The target was a primase-like DNA-binding domain-containing protein from Treponema.

Target sequence: MDSVGPFMAECFDYDASNKWRITTRQLYDTYVKWCTKNNERVMTQKWLSMRVFEKGFQRKRTNGQTLWLGLILRAEWH

Starting minibinder: NKIVNKIKILTKMAKSVTDNKERLIILDKLYDELEELDKYIDENSDKYTKEEKEELDEFYNEAEKFTFEELLKIEKEEAAA

This is the structural model for those sequences.
């Protein structure tokens, strides 16, 4: 069962303009929190990254950071 | 840069091998080397000019996109079989 869809839907608002960005670390840390709360198995960052890419999101390296584009972390997950 | 050269070699290998089990092994290594490159550039950012950083970022982004696209291609091929 794919847990990545529910994780993304609960934790993020989507920004079609790709103006809002989060780091790979922030995404993974949020994922670990969500998994803990929902009793889900934690996959590796590598595997999570591939699933998020599969969902249509872009990751880009710029200025020494790898960033996921178009994701806004919802306030309750700060 | 040794990591850049490894990534180039692994990309070439991934393009030439047709067996999906072998391709997965190569692509997994390719992803690991991309993580190493990311870490290396970050740790050594002082040593690069602006132009060199832009070239490395472009190289990284192209190699990462290739890696993800190929992994997903294999997954679709395996699911269709």
């Amino acid at each position: 069962m794919d847990s990545v869809g529910p994780f993304m839907a609960e934790c993020f608002d989507y920004d079609a303009s790709n103006k809002w960005r989060i780091t790979t670390r922030q995404l993974y840390d949020t994922y670990v929190k969500w998994c803990t709360k929902n009793n889900e198995r934690v996959m590796t960052q590598k595997w999570l990254s591939m699933r998020v890419f599969e969902k249509g999101f872009q990751r880009k390296r710029t200025n020494g950071q790898t960033l996921w584009l178009g994701l806004i972390l919802r306030a309750e997950w700060h | 840069n040794k990591i850049v050269n490894k990534i180039k070699i692994l990309t070439k290998m991934a393009k030439s091998v047709t067996d999906n089990k072998e391709r997965l092994i190569i692509l997994d290594k390719l992803y690991d080397e991309l993580e190493e490159l990311d870490k290396y550039i970050d740790e050594n950012s002082d040593k690069y000019t602006k132009e060199e950083k832009e070239e490395l970022d472009e190289f990284y982004n192209e190699a990462e996109k290739f890696t993800f696209e190929e992994l997903l291609k294999i997954e679709k091929e395996e699911a269709a079989a």

Every structure and every effect on binding here was predicted by a model, not measured.

The first round changed the binder from D to E at position 38, in helix 2, where the aspartate formed a salt bridge with target R61. Predicted affinity held level, and the parent sequence stayed. The glutamate kept the bridge and hydrogen bonded to target T66, but binder I41 lost its packing on R61, perhaps offsetting any benefit.

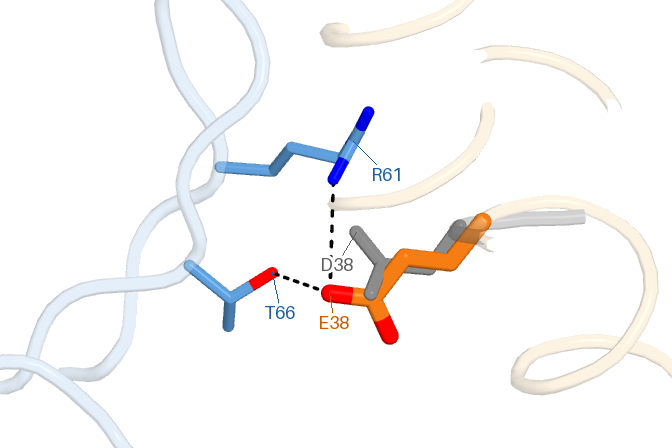
D to E at position 38, with the old side chain gray, the new one orange, and target R61 and T66 blue. The close-ups each come from a single predicted structure, whose polar contacts are dashed; only those that persist from model to model count as bonds in the text.

Round two tried E to N at position 35, where the glutamate only grazed target Q45. The model saw no real difference, and the substitution was dropped. The asparagine found no steady partner, so little seemed to be at stake.

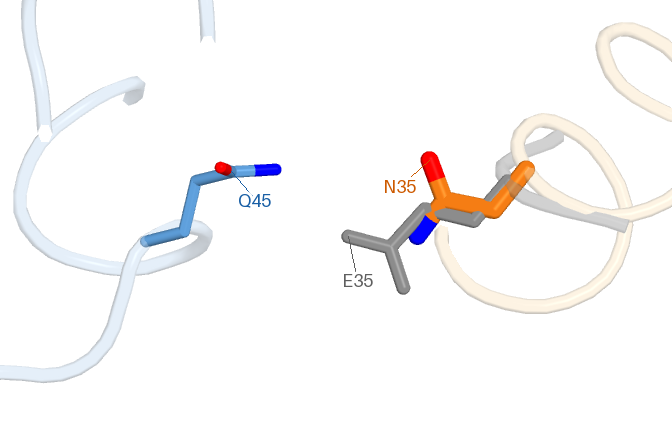
E to N at position 35, beside target Q45.

Next came Y to W at position 31, where the tyrosine lay against target K46 and hydrogen bonded to target R59. This was a predicted gain and became the parent sequence. The tryptophan gave up the hydrogen bond but covered both K46 and M50 of the target, its larger ring probably burying more nonpolar surface.

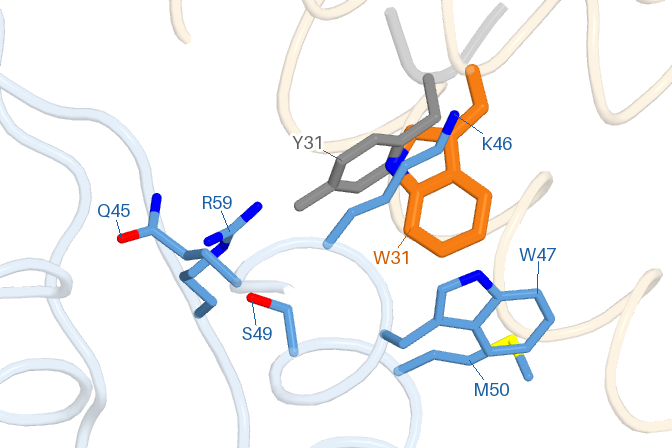
Y to W at position 31, among target K46, W47, M50 and R59.

Round four took E to Y at position 64, in helix 3, replacing a salt bridge partner of target R59. Predicted affinity fell, and the parent sequence stood. The tyrosine packed and hydrogen bonded with that arginine, but neutral contacts apparently could not replace the charge pair.

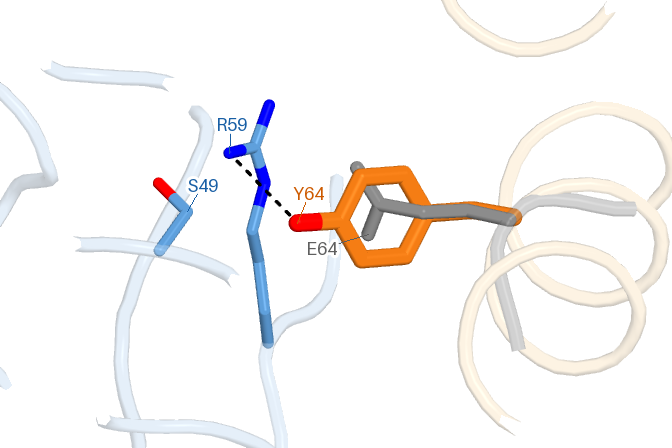
E to Y at position 64, with target S49 and R59.

Round five combined D to S at position 28, D to E at position 38 and E to Q at position 69. The old residues respectively brushed target K46, paired with target R61 and rested on target F53. By the model, this design was more likely to bind, and all three were carried forward. Binder S28 had no steady contact, Q69 stayed on F53, and E38 added packing on R61 and a hydrogen bond to target T66. Binder E35 also picked up a salt bridge with K46. No single substitution could take the credit.

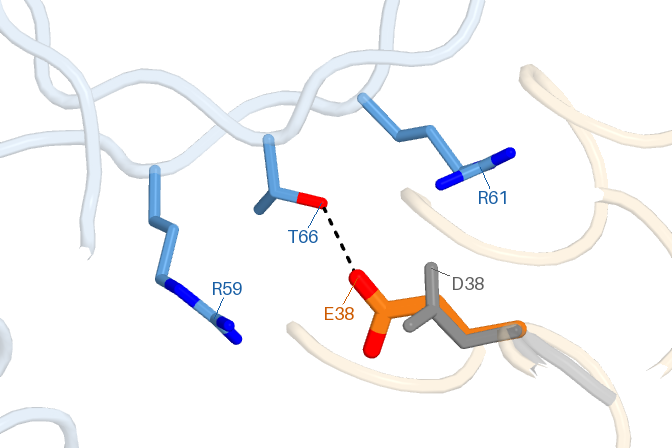
D to E at position 38, with target R59, R61 and T66.

Round six was L to A at position 72, where the leucine nestled against target M50, F53 and E54. A large predicted loss followed, so leucine stayed. Alanine hardly reached M50 and E54, probably leaving this largely nonpolar patch uncovered.

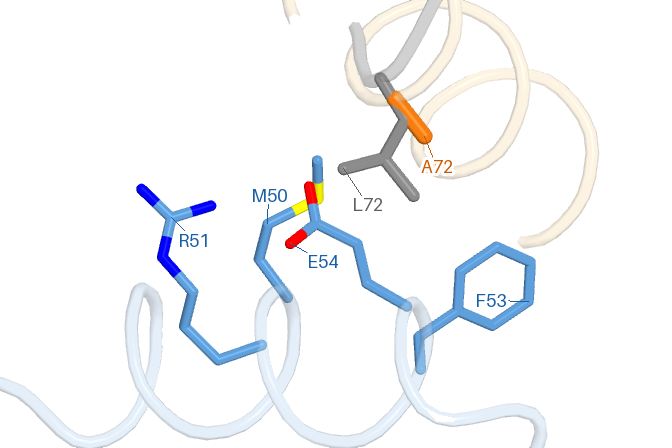
L to A at position 72, facing target M50, F53 and E54.

Round seven paired E to I at position 35 with N to S at position 61. The glutamate had packed and formed a salt bridge with target K46; the asparagine had lain along target K60 and R61, hydrogen bonding to the latter's backbone. Predicted affinity was essentially unchanged, and neither was kept. Isoleucine preserved the K46 packing and serine the backbone bond, which may have been the useful parts.

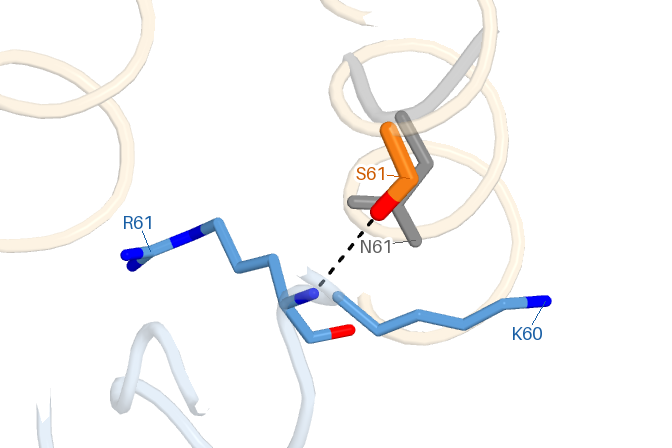
N to S at position 61, beside target K60 and R61.

Round eight brought W to Y at position 31, D to W at position 32 and N to Q at position 61. The tryptophan had covered target K46, W47 and M50, the aspartate had paired with K46, and the asparagine had held target K60 and R61. The result was a predicted loss, and it was set aside. Binder Y31 reached only K46, W32 had no steady partner, and Q61 kept just the backbone bond. Any of these might have contributed.

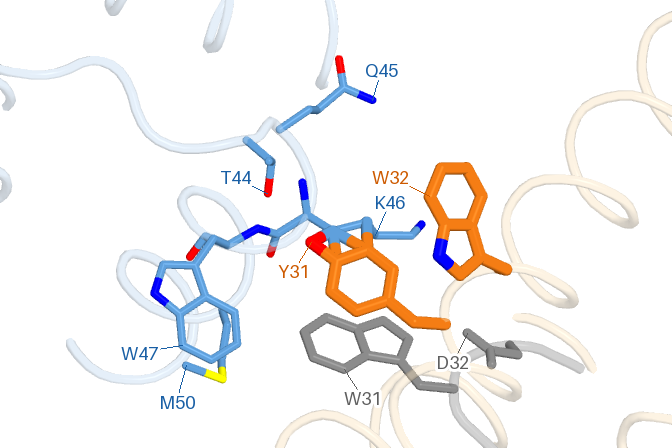
W to Y at position 31 and D to W at position 32, near target K46, W47 and M50.

In round nine the substitution was D to Y at position 42, whose aspartate formed a salt bridge with target R61. The model judged binding less likely, so aspartate remained. The tyrosine made no lasting contact, suggesting that the charge had been useful.

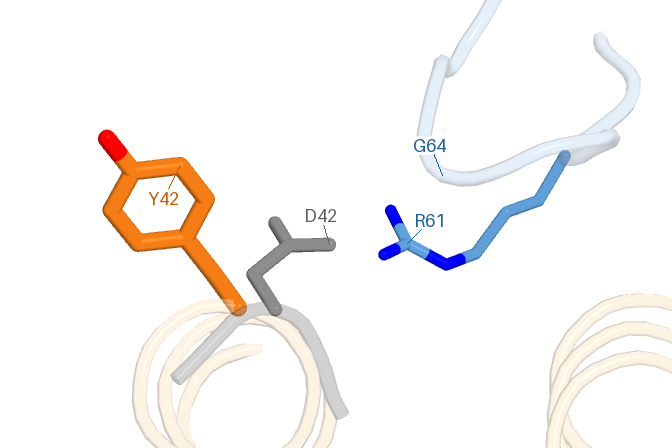
D to Y at position 42, near target R61 and G64.

Round ten tested W to Y at position 31 alone, replacing the ring that spanned target K46, W47 and M50. Predicted affinity fell sharply, and tryptophan was retained. Tyrosine again touched only K46, supporting the idea that the broader ring mattered for reaching the two hydrophobic residues.

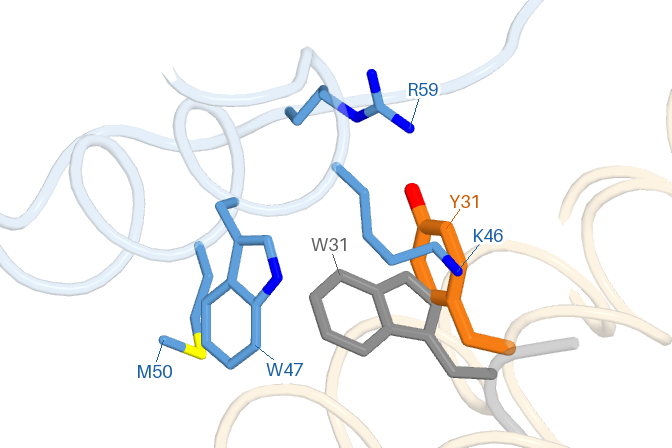
W to Y at position 31, with target K46, W47, M50 and R59.

Round eleven joined D to Q at position 57 with E to W at position 64, acids that had paired with target R61 and R59 respectively. The pair gave a predicted loss and was discarded. The glutamine hydrogen bonded to the backbone of target N63 and the tryptophan lay on R59, but both salt bridges were gone, the likely cost.

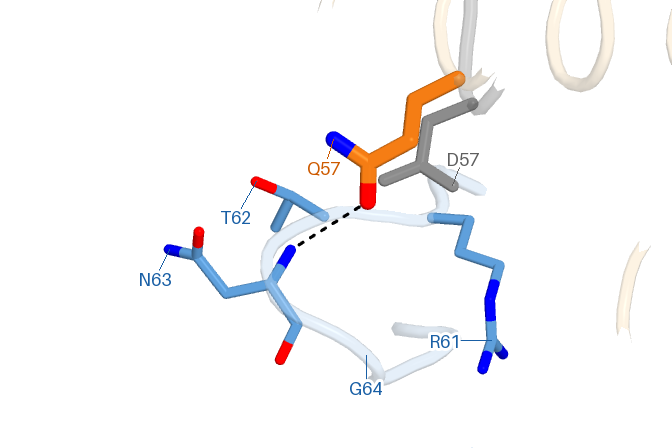
D to Q at position 57, beside target R61, T62, N63 and G64.

Round twelve made D to R at position 57, N to D at position 61 and E to W at position 75. The aspartate had paired with target R61, the asparagine had held target K60 and R61, and the glutamate had bridged to target R51 near target E54. Binding became far less likely by the model, and the parent sequence stood. The binder could not be placed reliably, so contacts offered no explanation, though an arginine facing R61 might have been repelled.

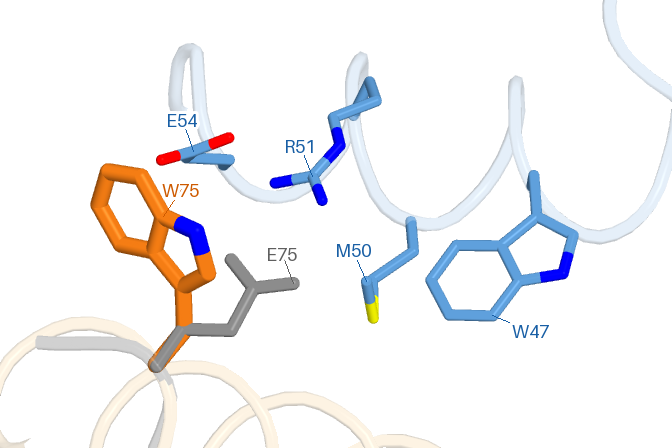
E to W at position 75, with the variant laid onto the earlier pose near target W47, M50, R51 and E54.

Round thirteen isolated N to D at position 61, where the asparagine packed along target K60 and R61 and bonded to the R61 backbone. Predicted affinity rose, giving a new parent sequence. The aspartate made the same contacts, so the benefit plausibly came from a negative charge beside two basic residues.

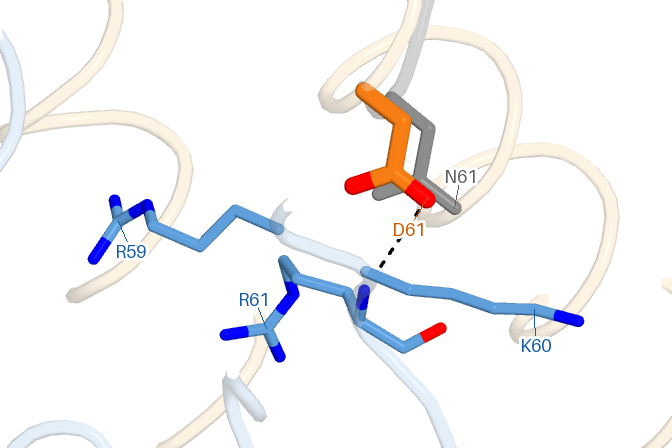
N to D at position 61, with target R59, K60 and R61.

Round fourteen combined E to D at position 38, D to E at position 57 and Y to E at position 60. All three old residues touched target R61, while binder E38 and Y60 also hydrogen bonded to target T66 and R59 respectively. The prediction hardly moved, and none was adopted. Binder E57 reached the backbone of target N63 and G64, and D38 and E60 paired with R61. That arginine gained some salt bridges and lost others, apparently an even trade.

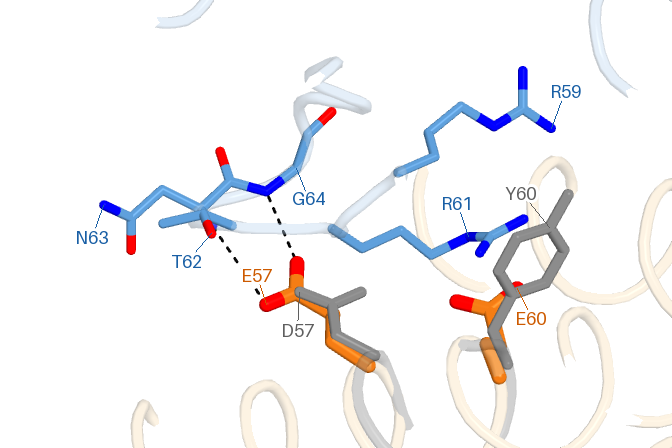
D to E at position 57 and Y to E at position 60, with target R59, R61, T62, N63 and G64.

Round fifteen tried D to E at position 42 and F to I at position 68. The aspartate had paired with target R61, and the phenylalanine had spread over target S49, M50 and F53. Predicted affinity dropped, and both were left behind. The glutamate had no steady contact and the isoleucine reached only F53; either could have been responsible.

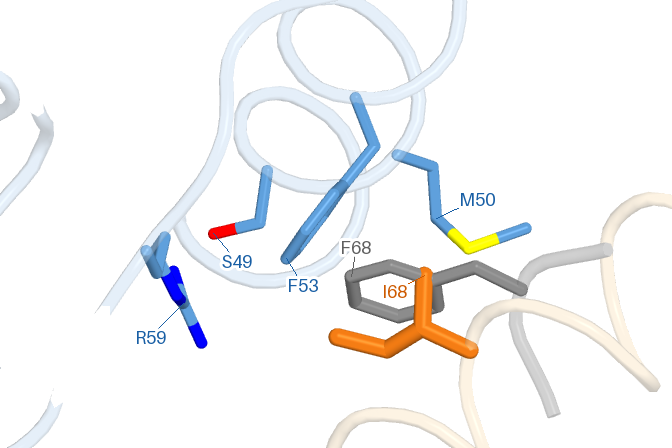
F to I at position 68, facing target S49, M50, F53 and R59.

Then came D to L at position 57, where the aspartate both packed and formed a salt bridge with target R61. The predicted loss was large, so aspartate stayed. Leucine kept only the packing, and contacts shifted elsewhere, with target K46 trading binder D32 and E35 for E38 and Y60. The acid may have helped hold the binder in register.

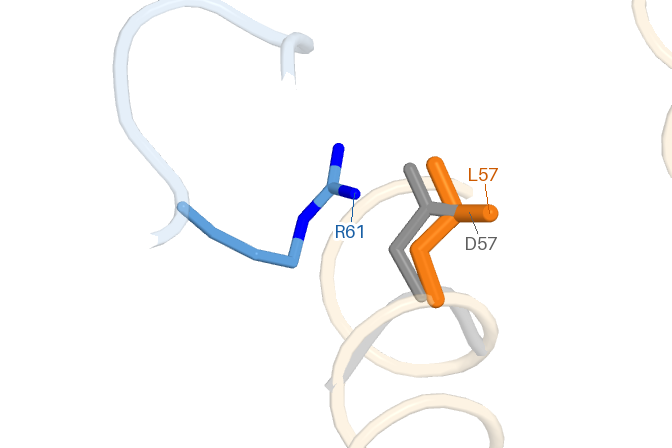
D to L at position 57 beside target R61, with the old binder laid onto the new pose.

Round seventeen was D to P at position 61, where the aspartate lay on target K60 and R61 and bonded to the R61 backbone. Predicted affinity fell steeply, and the parent sequence was kept. Proline only skimmed target R59 and R61. It could not make the hydrogen bond and probably strained helix 3.

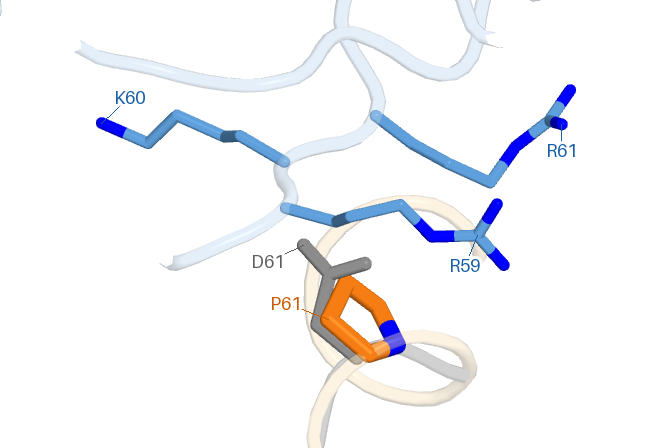
D to P at position 61, near target R59, K60 and R61.

Round eighteen paired E to A at position 36, which had no steady target contact, with I to L at position 41, which just brushed target R61. The model returned a predicted gain, and both were kept. The alanine remained without a partner, while the leucine settled against R61 and binder E38 moved its salt bridge from R61 to target R59. Better packing was a plausible cause, though neither substitution was tested alone.

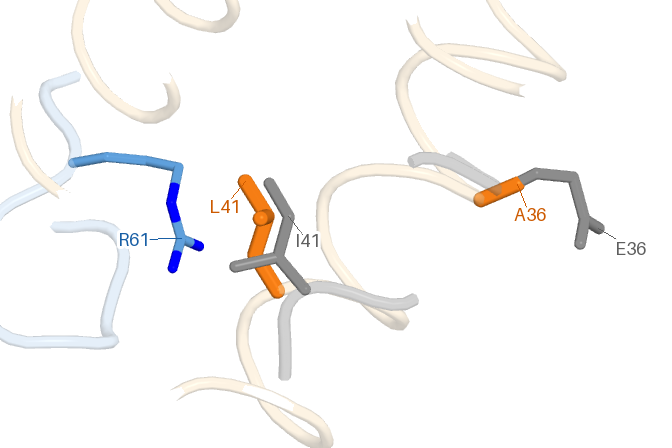
I to L at position 41 and E to A at position 36, with target R61.

That design was the best overall, with a confidently modelled interface and predicted binding far better than at the start.

Final sequence: NKIVNKIKILTKMAKSVTDNKERLIILSKLWDELEALEKYLDENSDKYTKEEKEELDEFYDEAEKFTFQELLKIEKEEAAA

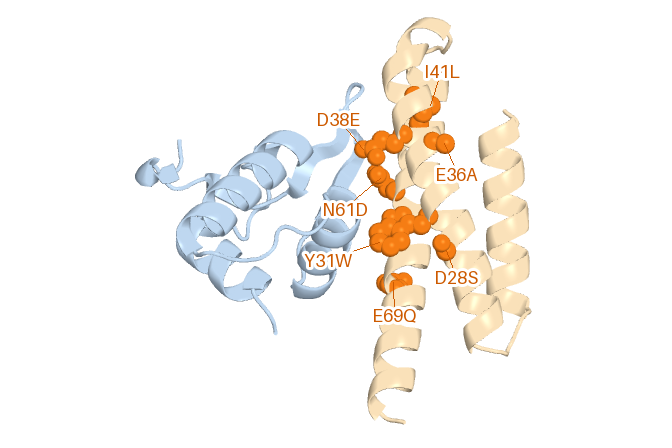
The final complex, with the target pale blue, the binder pale orange and side chains that differ from the start as orange spheres.

Taken together, the predictions favored bulky hydrophobic side chains against the target's helix: tryptophan at binder position 31 over target K46, W47 and M50, with phenylalanine at 68 and leucine at 72 over target M50 and F53. Binder D32 and E35 bordered this patch by pairing with K46.

Against the target's basic strand, R59 to R61, they favored acids at binder positions 42, 57, 61 and 64, with position 61 also hydrogen bonding to the target backbone. Binder E38, L41 and Y60 completed that site, although redistributing the acids brought no further predicted gain. What the predictions disfavored was shrinking the hydrophobic anchors, trading the arginines' acidic partners for aromatic or aliphatic residues, and placing proline at position 61.